# Editing a nanobody against a NifU family protein

Target, a NifU family protein from Actinomycetota (possibly a single domain): MRRQVEETIEVIRPALQADGGDIVLREVDEETGVVTVTLTGACRSCPASSQTLKAGIERIMRDRIDGITEVVNIDDDAFDAARPGAGASVR

Starting nanobody, numbered sequentially along the chain: QVQLQESGGGLVQPGSSLRLSCAASGFISYIYEEHWVRQAPGKGPEWVSSINWINGITNYATSVKGRFSISRDNPSKTLYLQMNSLRPEDSAVYYCAAKVIVLEGGFLEIEEYRGQGTQVTVSS

All structures and binding effects described here were predicted by computation, not measured.

## 1. N52D

N52 sat in CDR2 of the starting binder, which had no reliable placement on the target. As a result of N52D, predicted affinity was gained, and this variant became the baseline. D52 formed a salt bridge with target R64, which probably helped anchor the loop.

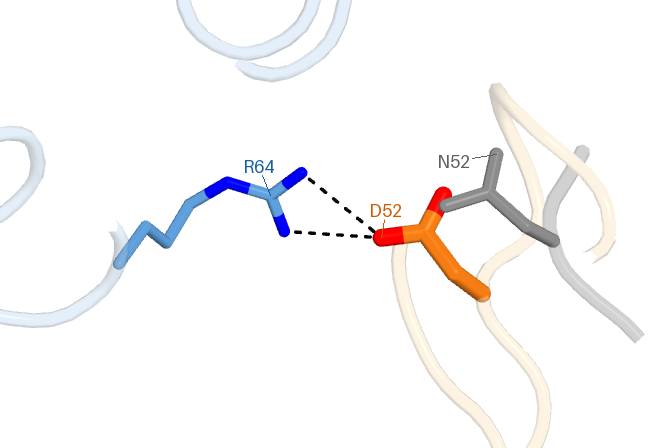
N52D beside target R64, with the old side chain gray, the new one orange and the target blue. The close-ups each come from a single predicted structure, whose polar contacts are dashed; the text goes by what most predictions agree on, which may be fewer bonds.

## 2. L103A+L108V

In CDR3, L103 rested on target A15, D19 and S45, and L108 on target I12, L53, G56, I57 and I60. Once both edits were made, the predicted interaction was undermined. No dependable pose remained, perhaps because shorter side chains underfilled this largely nonpolar surface.

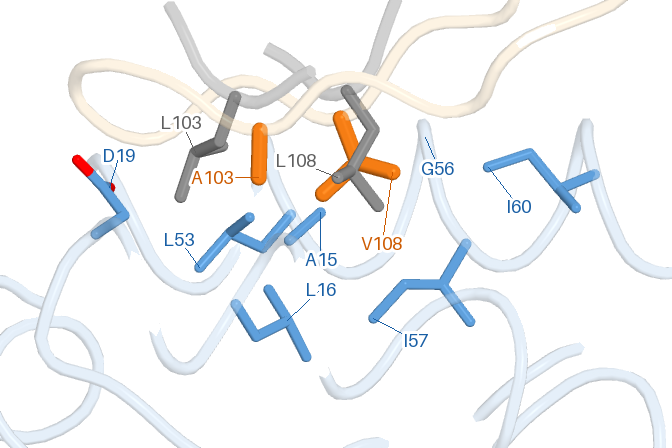
L103A+L108V with target A15, L16, D19, L53, I57 and I60.

## 3. F107L+L108I

CDR3's F107 lay against target T52, next to the patch under binder L108. With this pair, predicted binding suffered. The placement became uncertain although both residues stayed hydrophobic, suggesting that shape mattered too.

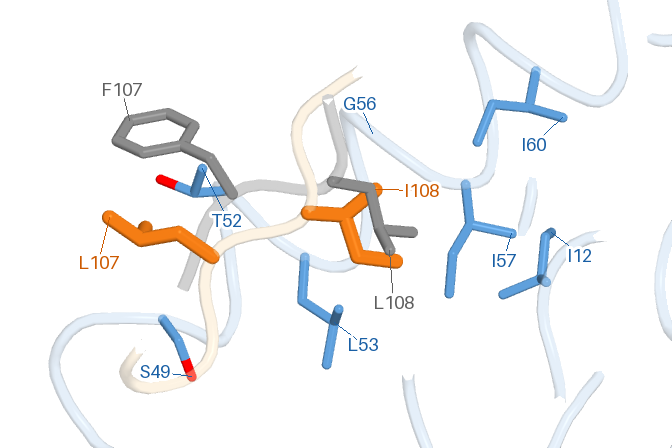
F107L+L108I with target I12, T52, L53, I57 and I60.

## 4. D52Q+G105R+G106I

D52 paired with target R64, while both CDR3 glycines grazed target S45, G106 also brushing S49, T52 and L53. These edits did not appreciably alter predicted affinity, and the baseline stayed. Q52 lost the salt bridge, R105 skimmed target D19, and I106 settled against target S49 and T52. The new packing may have offset the lost charge pair.

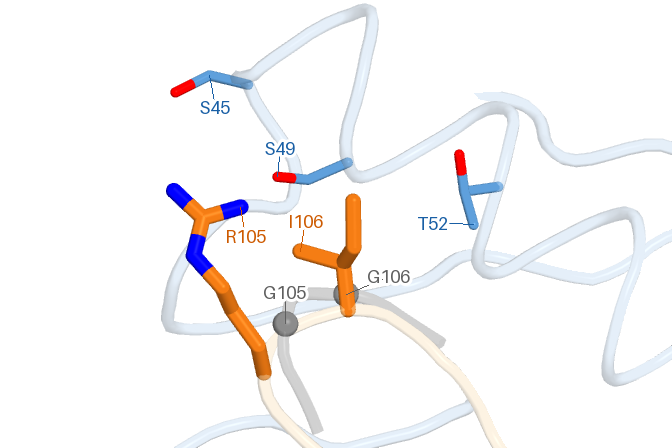
G105R+G106I with target S45, S49 and T52.

## 5. S29V

CDR1's S29 made glancing contact with target P14. As a result of S29V, predicted affinity dropped. The variant had no clear pose, which so marginal a contact did not explain.

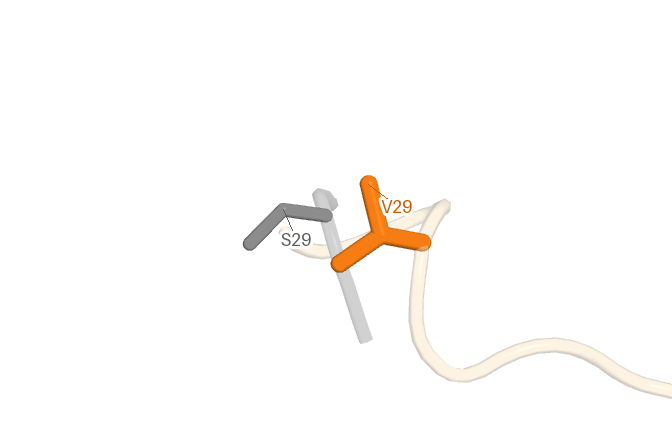
S29V, with no target residue near enough to draw.

## 6. D52W+I101W+G106I

D52 bridged to target R64, CDR3's I101 leaned on target V11 and I60, and G106 made only light contacts. Once these edits were made, the modelled interaction was weakened. No reliable pose emerged, with added bulk and lost charge both plausible causes.

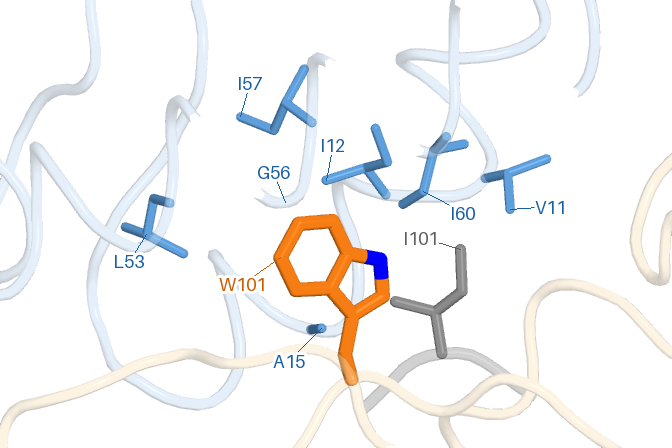
I101W with target V11, I12, A15, I57 and I60.

## 7. L103D+L108A+I110V

L103 covered target A15 and D19, while L108 and its CDR3 neighbor I110 shared target I60. Here predicted binding suffered badly. The binder could not be placed confidently. Trimming L108 probably removed hydrophobic packing, and D103 may have repelled target D19.

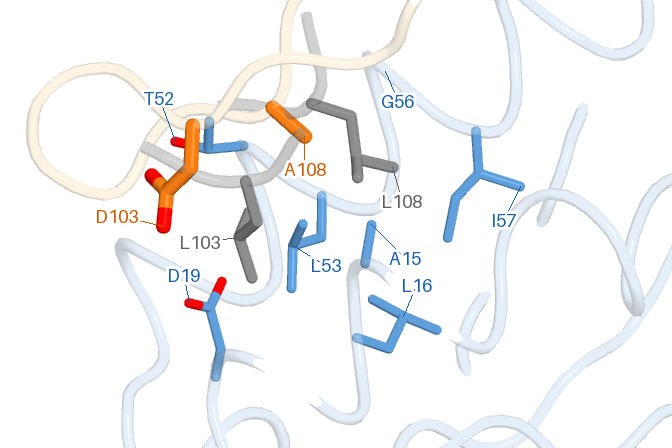
L103D+L108A with target A15, L16, D19, L53 and I57.

## 8. Y32L+K99E+E109G

CDR1's Y32 rested on target V11. In CDR3, K99 had no consistent partner and E109 grazed target R59. Together, the edits decreased the binder's predicted affinity. The pose became unreliable, possibly because a charge reversal and a flexible glycine unsettled CDR3.

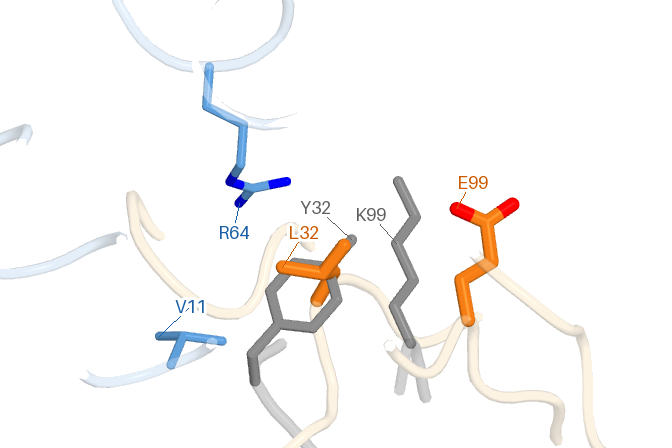
Y32L+K99E with target V11 and R64.

## 9. S29R

S29 only just reached target P14. As a result of S29R, predicted affinity was neither clearly gained nor lost, and the baseline stayed. R29 remained equally peripheral, apparently finding no partner for its charge, while binder Y30 lost its packing with target A15.

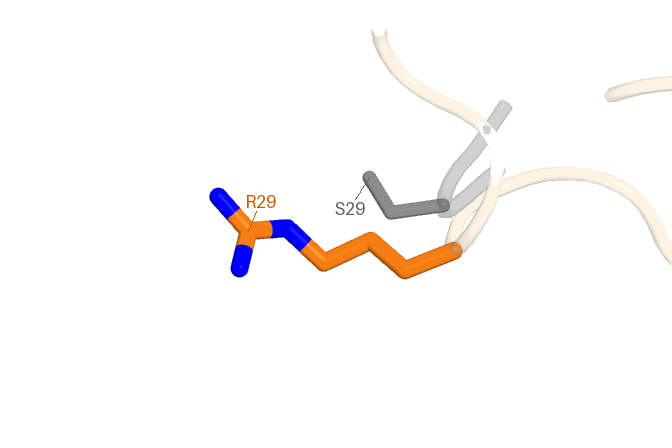
S29R, with no target residue within drawing distance.

## 10. Y30G+Y32L+I101P

CDR1's Y30 lay on target A15 and A18, Y32 on target V11, and I101 on target V11 and I60. Once these edits were made, the predicted interaction was strengthened, giving a new baseline.

G30 formed a backbone-to-backbone hydrogen bond with target V11. L32 met target V11, I60 and R64, P101 met target V11 and I12, and binder E33 gained a salt bridge to target R64. Smaller residues probably let CDR1 approach the helix, and proline may have stiffened CDR3, though no edit was isolated.

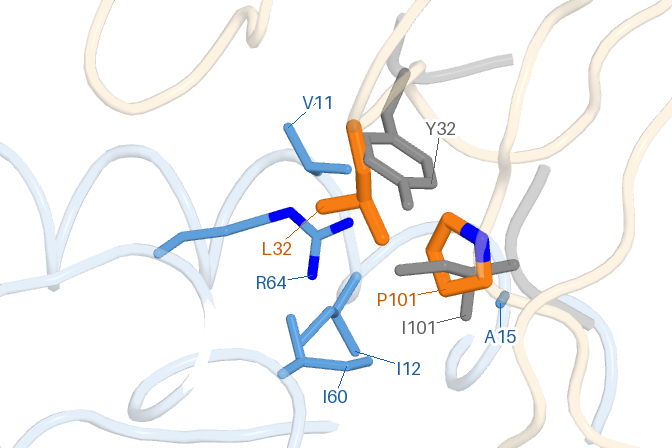
Y32L+I101P with target V11, I12, A15, I60 and R64.

## 11. L32Y+P101I+I110E

L32 and P101, both against target V11, were reverted, and I110, against target I60, became acidic. With this combination, predicted binding suffered. Y32 did not reach I60, I101 regained it, and E110 merely brushed target R59. Binder G30 lost its hydrogen bond. Either the restored bulk or a charge at a nonpolar contact could have been responsible.

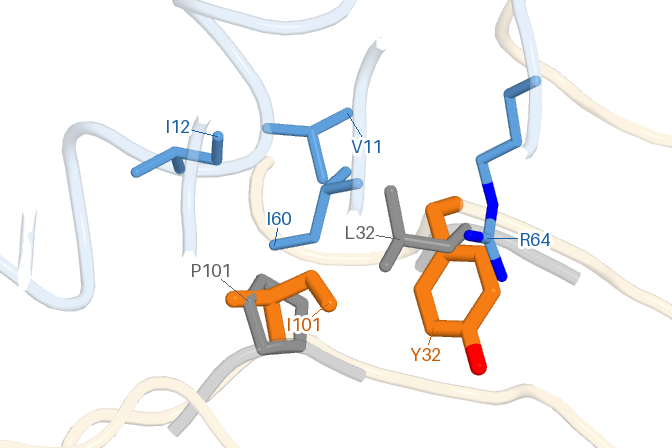
L32Y+P101I with target V11, I12, I60 and R64.

## 12. G30A+D52E

G30 bonded to the backbone of target V11, and D52 paired with target R64. These small edits greatly decreased predicted affinity. A30 lost the hydrogen bond and rested on target P14, while E52 scarcely reached R64 despite keeping its charge. Both sites seemed to depend on exact spacing.

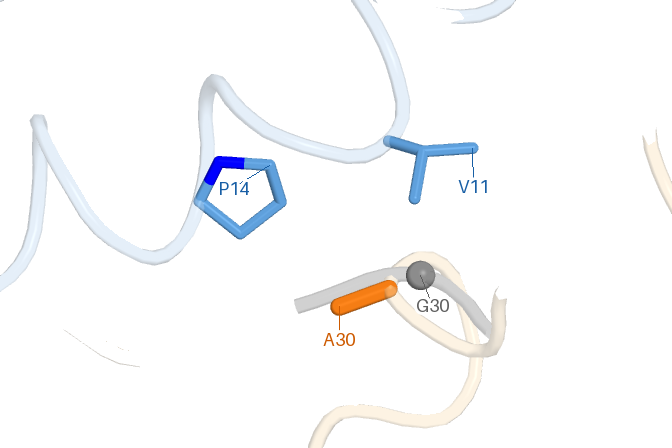
G30A with target V11 and P14.

## 13. L103S+I110V

L103 now lay against target L16 and D19, and I110 against target I60. As a result of these edits, predicted affinity was gained, and the variant became the baseline.

S103 kept those partners, added target A15 and hydrogen-bonded to D19, as did the backbones of binder G105 and G106. V110 still met I60. A small hydroxyl side chain probably let the loop close around the carboxylate, although the two edits were not separated.

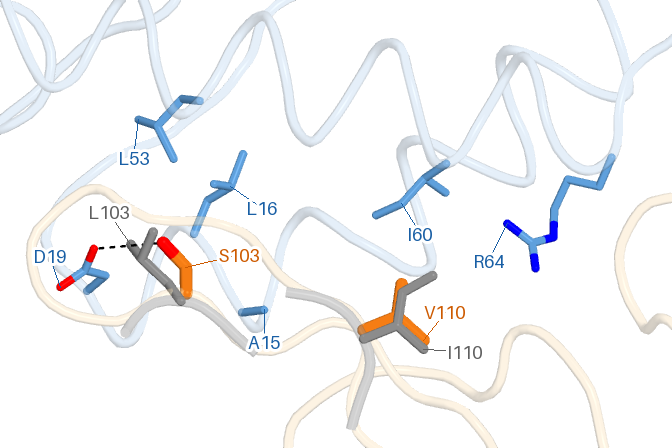
L103S+I110V with target A15, L16, D19 and I60.

## 14. I28T+D52K+S103R

CDR1's I28 leaned on target P14, D52 paired with target R64, and S103 bonded to target D19. Once these edits were made, the predicted interaction was severely undermined. T28 hardly reached P14, K52 had no lasting contact, and binder G105 lost its bond to D19. New salt bridges, from R103 to D19 and binder E109 to target R59, apparently could not compensate. R64 probably repelled the lysine.

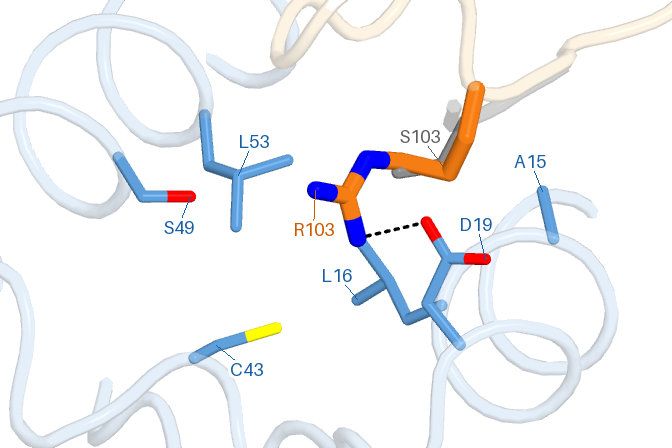
S103R with target A15, L16, D19 and L53.

## 15. L32D+E104H+F107P

L32 nestled among target V11, I60 and R64, CDR3's E104 skimmed target D19, and F107 rested on target T52. With these edits, modelled binding suffered heavily. No trustworthy pose remained. Burying a carboxylate among nonpolar residues was a likely cost, and proline may have distorted CDR3.

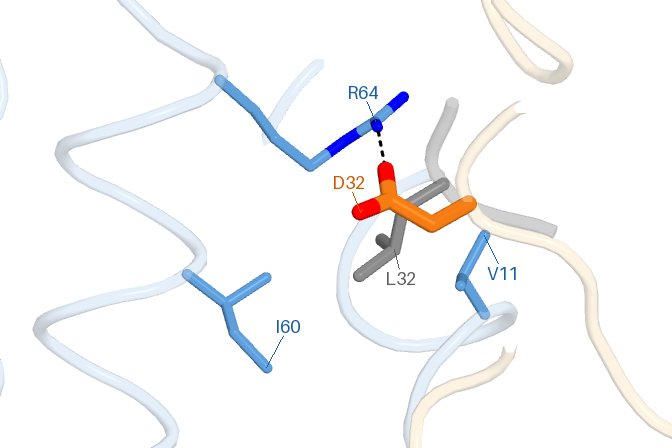
L32D with target V11, I60 and R64.

## 16. E104H+F107I

E104 sat at the edge of target D19, and F107 against target T52. The edits left predicted affinity essentially unaltered and were not kept. H104 still grazed D19, and I107 lightly touched target D19, T52 and L53, suggesting that the aromatic ring was dispensable in this pairing.

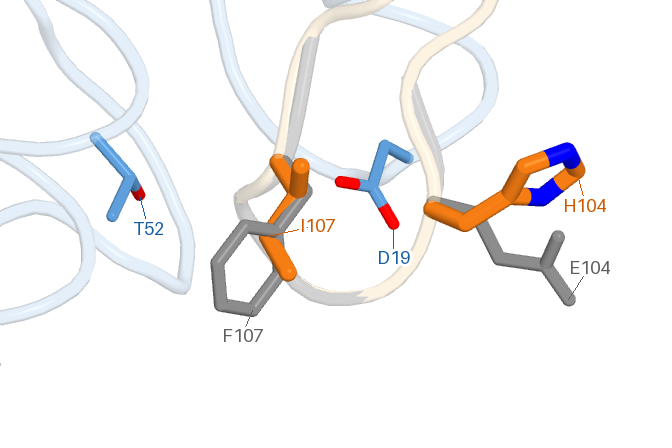
E104H+F107I with target D19 and T52.

## 17. I54Q

CDR2's I54 was tucked among target Q4, E7, T8, R64 and I65. As a result of I54Q, much predicted affinity was lost. Q54 lay against target V11 instead, and the hydrogen bonds from binder G30 and N55 to the target backbone disappeared. The polar amide probably could not replace a hydrophobic anchor that positioned both loops.

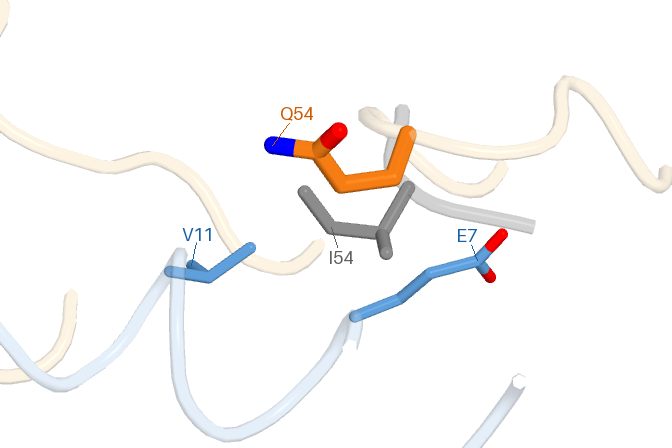
I54Q with target E7 and V11, the old binder superimposed on the new pose.

## 18. G30L+G106N

Both glycines made backbone hydrogen bonds, G30 to target V11 and G106 to target D19 and T52. Once they were replaced, the predicted interaction was sharply weakened. The placement became uncertain, plausibly because added side chains obstructed close backbone approach.

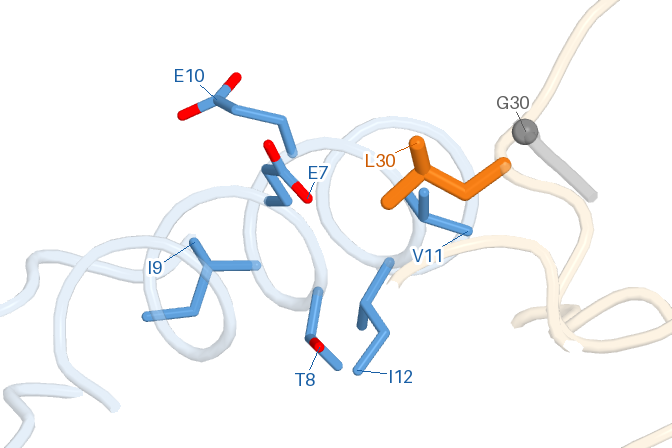
G30L with target E7 through I12, the variant superimposed on the earlier pose.

## 19. W53L+E104H

Binder W53, in CDR2, had no persistent target contact, and E104 brushed target D19. With this pair, predicted binding improved, and both edits were kept. Neither new residue gained a contact, and binder S103 lost its packing with target A15, so the contacts did not explain the gain.

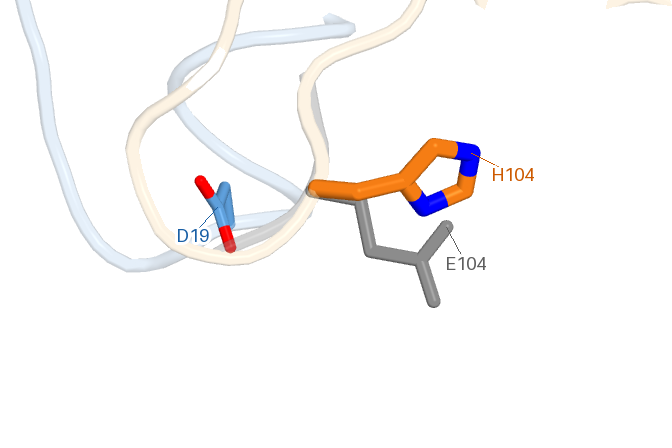
E104H with target D19.

## The final design and what the predictions favored

Variant 19 was the overall best, carrying Y30G+Y32L+N52D+W53L+I101P+L103S+E104H+I110V. Its predicted binding was far better than at the start, with moderate confidence in the modelled interface.

Final sequence: QVQLQESGGGLVQPGSSLRLSCAASGFISGILEEHWVRQAPGKGPEWVSSIDLINGITNYATSVKGRFSISRDNPSKTLYLQMNSLRPEDSAVYYCAAKVPVSHGGFLEVEEYRGQGTQVTVSS

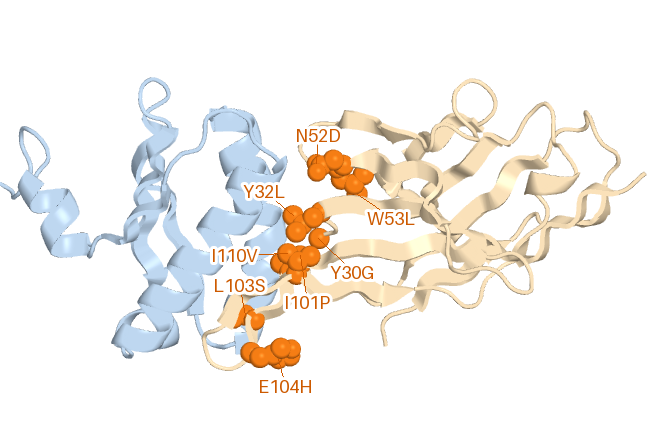
The final complex, with the target pale blue, the binder pale orange and side chains that differ from the start as orange spheres.

The predictions favored nonpolar side chains against the target's helices: binder I54 near target T8 and I65, L32 and P101 around target V11, and L108 and V110 against target I60. Binder I28 and F107 added packing on target P14 and T52.

They also favored small residues making close polar contacts: binder D52 with target R64, G30 with the backbone of target V11, and S103, G105 and G106 around target D19. Binder N55 bonded to the backbone of target R64.

The clearest edit to avoid was polar glutamine at binder position 54, and valine at 29 was also disfavored alone. Combined edits argued, less directly, against enlarging the binder's G30, charging 32 or 110, shortening or reshaping L108, and placing a longer acid, a base or a bulky aromatic at 52.